# Designing a minibinder against 4a-hydroxytetrahydrobiopterin dehydratase

The target is 4a-hydroxytetrahydrobiopterin dehydratase from Gammaproteobacteria.

Target sequence: MSKLNDDLSKKKCQPCEGGLDPMTYDEAKHLLSKLSNGWILSQDGKKIYKDYKTKNYYEITSLINLVIWLSNKEDHHPEINFSYNTARITYFTYAINGLSENDFICASKIDLATKI

Starting binder sequence: DEEEEELIKSLIFSAKMILRLIKEDEDFDFEDFIQFLAYLFRQNMGIDVEVSFDKDGKLILTTSDDDYKEIIKEFAEEIQEILKKFQ

All structures and binding outcomes here are computed predictions, and none has been checked by experiment.

## Trial 1: F36H

Binder Phe36, in helix 2, rests against the target's Asn65, Leu66 and Trp69. With histidine in its place, computed binding goes down. His36 reaches only Trp69, and a new backbone hydrogen bond between binder Glu24 and target Lys10 does not compensate. The smaller, more polar ring probably covers this largely nonpolar patch less well. Phe36 stays.

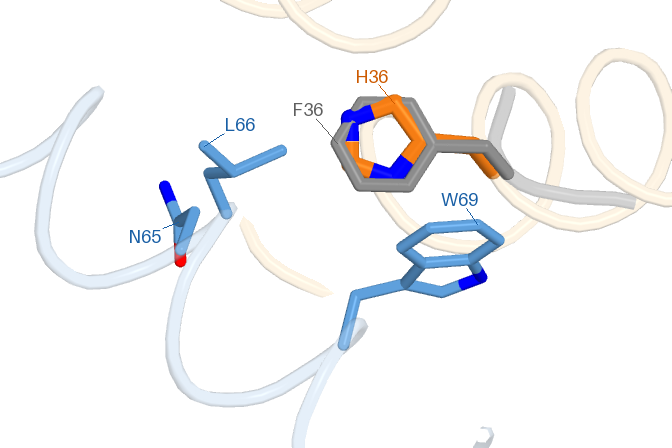
F36H beside target Asn65, Leu66 and Trp69, with the old side chain in gray, the new one in orange and target residues in blue. Each close-up shows one of several predicted models, with close polar atoms joined by dashes; the text counts only contacts that most of the models share.

## Trial 2: M17H and F36L

Binder Met17, in helix 1, lies among target Ser62, Leu63, Leu66, Ala113 and Thr114. It becomes histidine, while Phe36, over target Asn65, Leu66 and Trp69, becomes leucine.

The pair is far less likely to bind, by the model, and is dropped. The complex is too uncertain for new contacts to be read. A polar ring may fit poorly where flexible methionine sat, but the two effects cannot be separated.

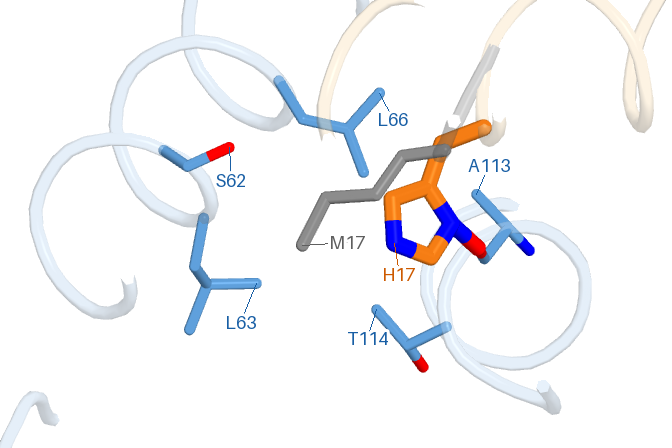
M17H with target Ser62, Leu63, Leu66, Ala113 and Thr114.

## Trial 3: F13Y

This change adds a hydroxyl to binder Phe13, a helix 1 residue touching target Ser62. Computed binding stays about level. Tyr13 only grazes target Glu59 and Ser62, so the hydroxyl seems to find no useful partner. The starting sequence remains the best design so far.

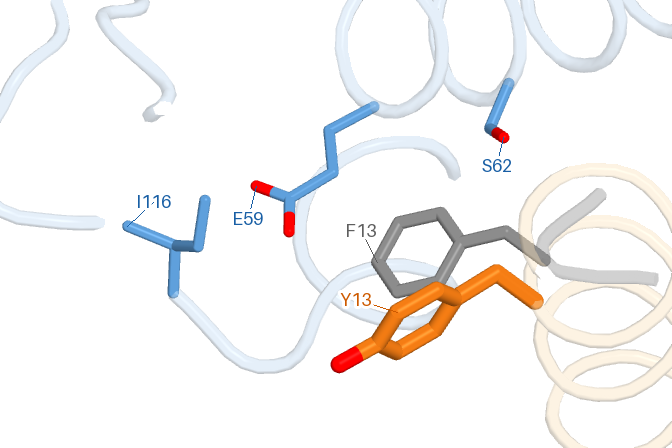
F13Y with target Glu59, Ser62 and Ile116.

## Trial 4: D27Q and Y39F

Binder Asp27, in a loop, forms a salt bridge with target Lys109 but also sits near the negative Glu74. It becomes glutamine. Binder Tyr39, which leans on target Trp69 from helix 2, becomes phenylalanine.

Together the changes are predicted to boost binding, and both are carried forward. Gln27 hydrogen-bonds to target Lys109 and to the backbone of Lys10 and Lys11, and touches Lys12. Phe39 meets target Asn65 and Ile68 as well as Trp69. Relief of charge repulsion and broader nonpolar contact are both plausible causes, and this trial isolates neither.

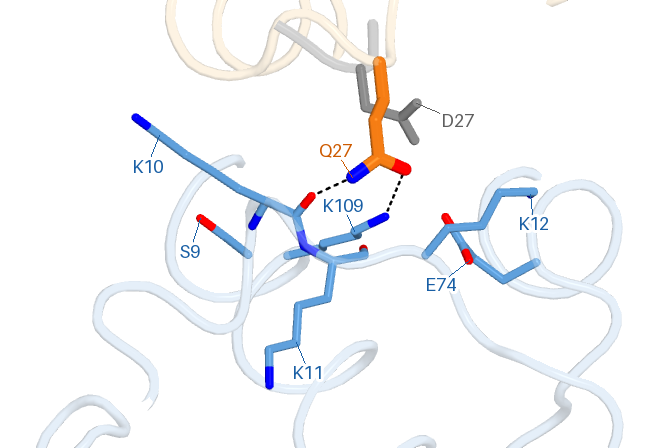
D27Q with target Lys10, Lys11, Lys12, Glu74 and Lys109.

## Trial 5: R20N

In the best design so far, Arg20 of helix 1 lies against target Ala113 and Lys115 and hydrogen-bonds to the latter's backbone. The variant with asparagine here is superior by the score, so Asn20 is kept.

Asn20 still touches target Ala113 and bonds to the backbone of both Ala113 and Lys115. A neutral amide probably suits these backbone groups while removing a positive charge beside a lysine. The gain comes even though binder Leu7 loses target Tyr58 and binder Gln27 loses target Lys12.

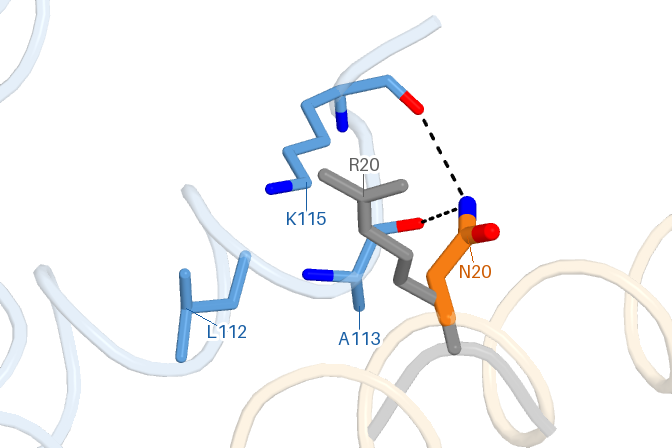
R20N with target Leu112, Ala113 and Lys115.

## Trial 6: F36V

Valine replaces binder Phe36, which at this stage contacts target Leu66 and Trp69. The change is predicted to diminish binding and is set aside. Val36 retains only Trp69, and binder Phe28 loses target Leu70 and Lys109. Valine is nonpolar but short, which suggests that this position needs reach as well as hydrophobic character.

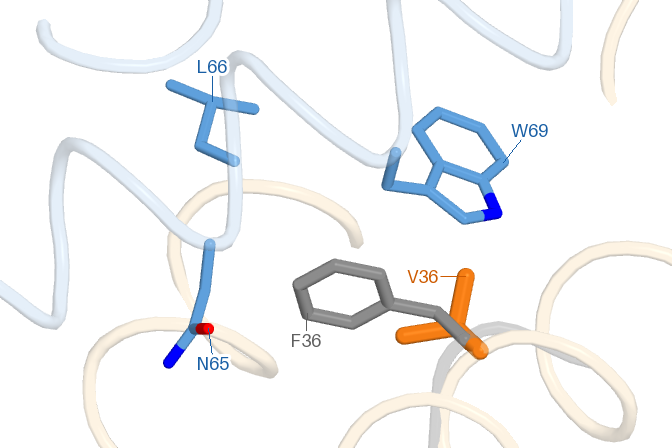
F36V with target Asn65, Leu66 and Trp69.

## Trial 7: E6K

Binder Glu6, in helix 1, only brushes target Tyr58, and lysine reverses its charge. By the model, the variant is about as likely to bind as the best design so far. Lys6 makes the same faint contact, so charge probably matters little at this edge of the interface. Glu6 is retained.

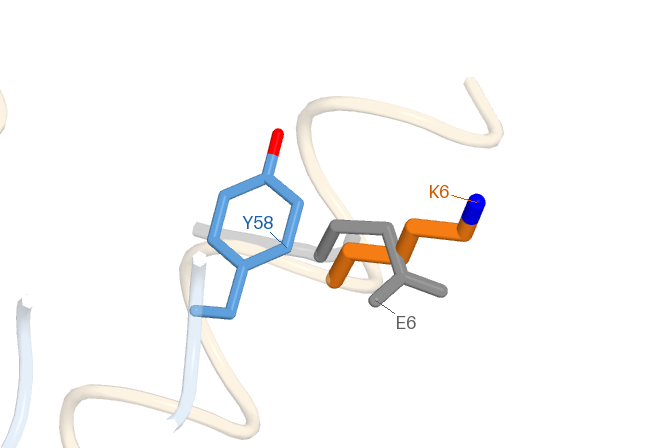
E6K with target Tyr58.

## Trial 8: D32E and F36T

Binder Asp32, in helix 2, touches target Trp69 and forms a salt bridge with Lys73. It lengthens to glutamate, while Phe36, against target Leu66 and Trp69, becomes threonine.

Computed binding goes down sharply, and neither change is kept. Glu32 preserves the salt bridge and the Trp69 contact. Thr36 touches and hydrogen-bonds to Trp69 but no longer reaches Leu66. Earlier trials make the lost phenyl ring a likely contributor, although Glu32 may share the blame.

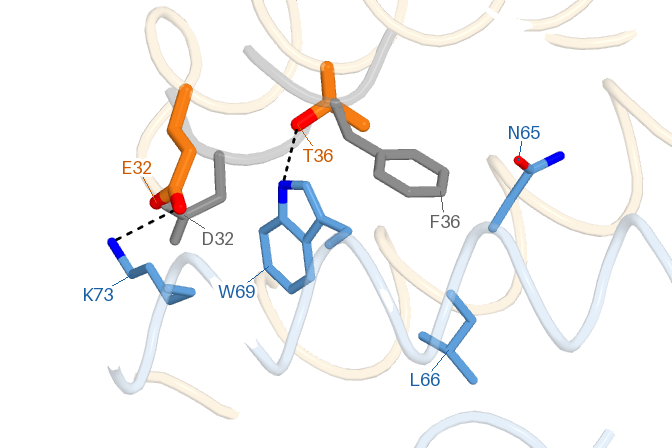
D32E and F36T with target Asn65, Leu66, Trp69 and Lys73.

## Trial 9: E6F and L21N

Binder Glu6, at the fringe of target Tyr58, becomes phenylalanine. Binder Leu21, which sits in helix 1 against target Lys109, Leu112 and Ala113, becomes asparagine.

This design is far inferior by the score and is discarded. The model cannot place it reliably on the target. Since position 6 tolerates lysine, the loss of nonpolar contact at position 21 is the likelier cause, but Phe6 is not tested alone.

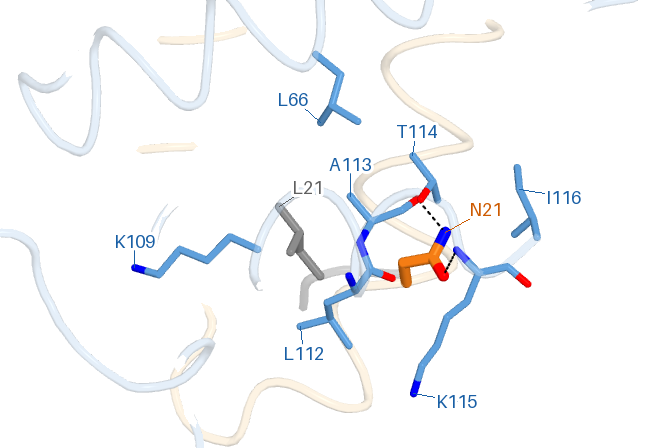
L21N with nearby target residues, including Lys109, Leu112 and Ala113.

## Trial 10: N20D

Binder Asn20 touches target Ala113 and hydrogen-bonds to the backbone of Ala113 and Lys115. Aspartate, similar in shape but negatively charged, takes its place.

The change is predicted to diminish binding greatly, so Asn20 stays. Asp20 contacts target Lys115 and forms a salt bridge with it, but the backbone bonds vanish. A carboxylate cannot donate hydrogen bonds to backbone carbonyls as an amide can, and the salt bridge is apparently a poor substitute.

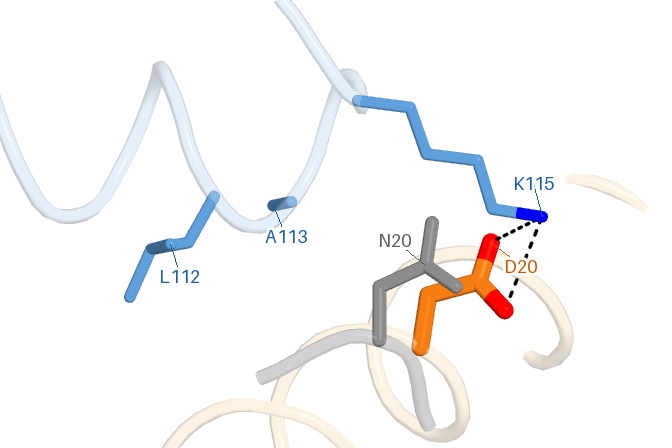
N20D with target Leu112, Ala113 and Lys115.

## Trial 11: L21W

Binder Leu21, next to target Lys109, Leu112 and Ala113, grows into tryptophan. By the model, the result is much less likely to bind, and leucine is retained.

Trp21 keeps those neighbors, adds target Leu66, Trp69 and Leu70, and hydrogen-bonds to the Lys109 backbone, none of which explains the drop. Elsewhere, binder Ser14 loses its bond to the backbone of target Ser62, and binder Phe28 loses target Leu70. The bulky ring may therefore disturb the fit around it.

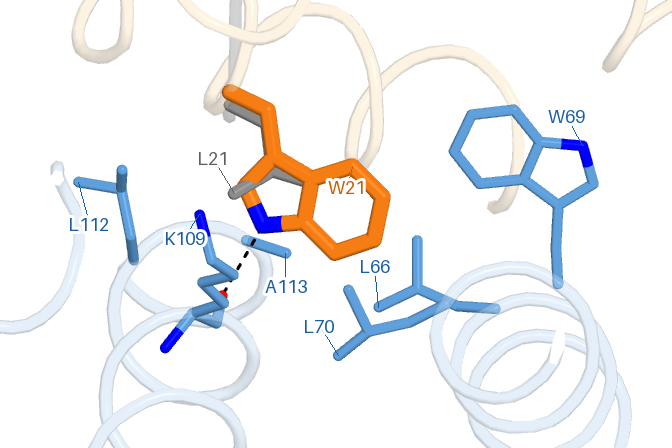
L21W with target Leu66, Trp69, Leu70, Lys109, Leu112 and Ala113.

## Trial 12: D32K

Lysine replaces binder Asp32, which lies on target Trp69 and pairs with Lys73. Computed binding goes down steeply, and the change is rejected. No dependable structure of the complex emerges. A reasonable inference is that attraction to target Lys73 has turned into repulsion.

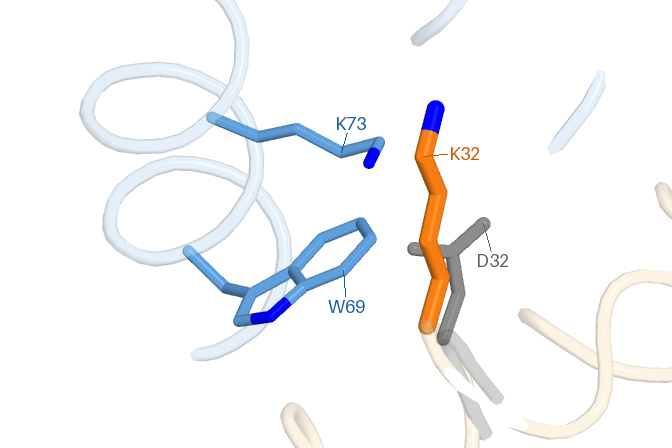
D32K laid onto the earlier design's pose, with target Trp69 and Lys73.

## Trial 13: F13N

Binder Phe13, whose ring touches target Ser62, becomes asparagine. The variant is more likely to bind, by the model, and becomes the best design so far.

Asn13 keeps the Ser62 contact and adds a hydrogen bond to it, while binder Phe36 regains target Asn65. A small amide probably matches the serine better than the large ring of either phenylalanine or tyrosine.

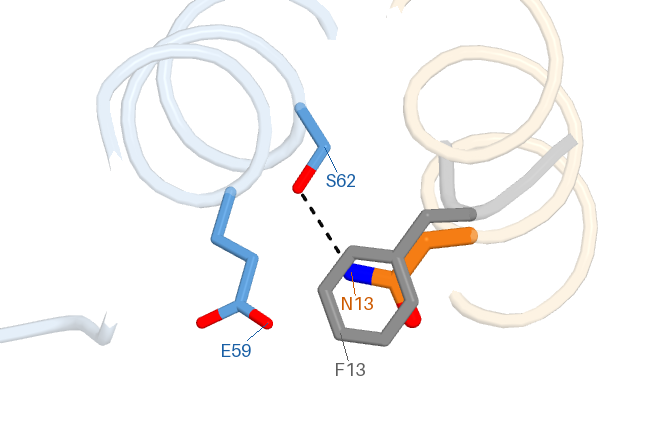
F13N with target Glu59 and Ser62.

## Trial 14: Q27H

Binder Gln27 hydrogen-bonds to target Lys109 and the backbone of Lys10 and Lys11. Substituting histidine gives a design that is roughly equal by the score, and Gln27 stays.

His27 lies along target Lys10, Lys11 and Lys12 without those bonds. Either the new contacts offset their loss, or the bonds contribute little in this loop.

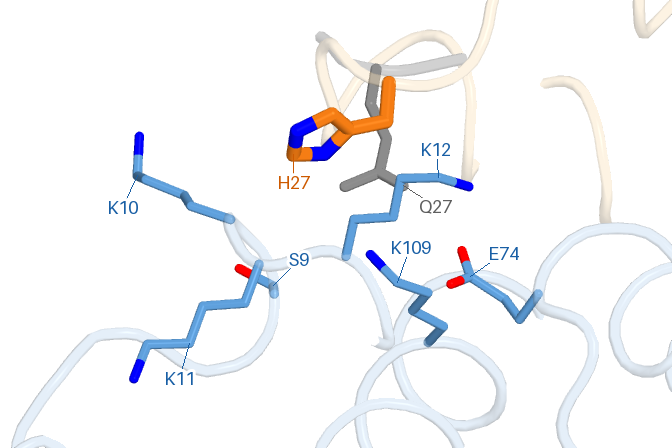
Q27H with target Lys10, Lys11, Lys12, Glu74 and Lys109.

## Trial 15: F39M

Binder Phe39 spans target Asn65, Ile68 and Trp69. With methionine there, the design is inferior by the score, so Phe39 remains.

Met39 touches only Trp69. The binder also loses the Glu24 salt bridge to target Lys115 and the Gln27 hydrogen bond to target Lys109. A flat, nonpolar ring seems to cover this stretch of target helix better than a flexible chain.

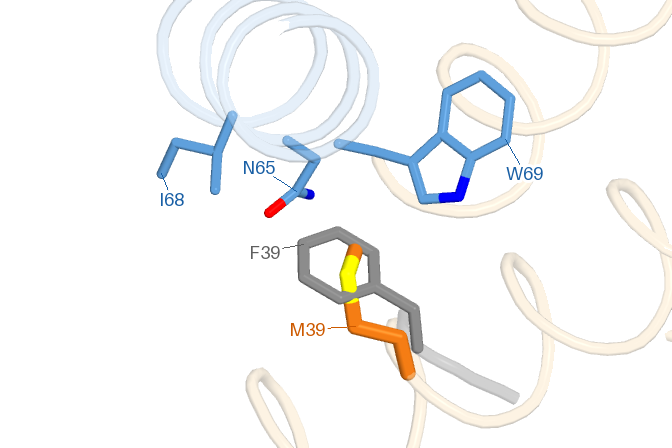
F39M with target Asn65, Ile68 and Trp69.

## Trial 16: S10A and F36L

Binder Ser10, in helix 1, touches target Tyr58 and hydrogen-bonds to Thr61 and the backbone of Tyr58 and Ser62. It becomes alanine, while Phe36, over target Asn65, Leu66 and Trp69, becomes leucine.

The pair is predicted to diminish binding severely and is not adopted. Ala10 still touches Tyr58 but makes none of the hydrogen bonds, and Leu36 holds only Trp69. Both losses could matter, and their shares are unknown.

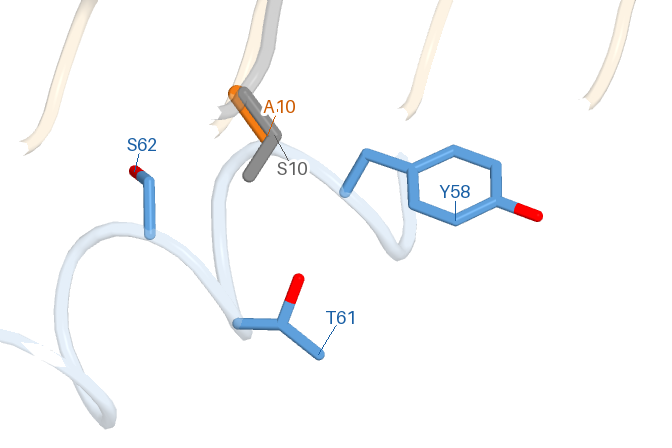
S10A with target Tyr58, Thr61 and Ser62.

## The final design: F13N, R20N, D27Q and Y39F

The overall best is the design from trial 13. It is far superior to the start by the score, and its interface is predicted with confidence.

Final binder sequence: DEEEEELIKSLINSAKMILNLIKEDEQFDFEDFIQFLAFLFRQNMGIDVEVSFDKDGKLILTTSDDDYKEIIKEFAEEIQEILKKFQ

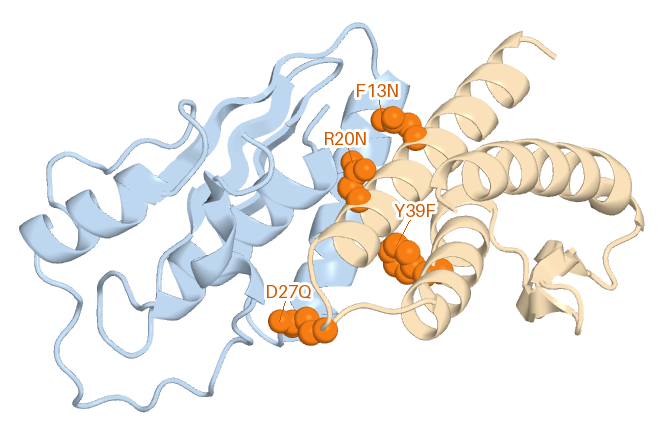
The whole final complex, with the target in pale blue, the binder in pale orange and the side chains changed by F13N, R20N, D27Q and Y39F as orange spheres.

## What this target wants from a binder

The predictions favor a nonpolar center around target Leu66 and Trp69, covered by binder Met17, Ile18, Phe28, Phe36 and Phe39. The evidence is strongest for phenylalanine at positions 36 and 39, where each replacement made alone narrows the contact and lowers computed binding. Beside target Ala113, medium-sized nonpolar side chains appear to suit binder positions 17 and 21, though polar replacements there are tested only alongside other changes.

Around this center, the model prefers small, neutral hydrogen-bonding groups: binder Asn13 for target Ser62, and binder Asn20 for the backbone of target Ala113 and Lys115. Binder Ser10 and Ser14 add bonds around target Ser62. At binder position 27, near target Glu74, glutamine and histidine do about equally well, while position 32 favors aspartate opposite target Lys73.

The predictions argue against shrinking binder Phe36, putting tryptophan at position 21, or placing lysine at position 32. At position 20, both arginine and aspartate fall short of asparagine. Extra contacts or a new salt bridge can accompany lower computed binding, so each gain should be weighed against the interactions it displaces.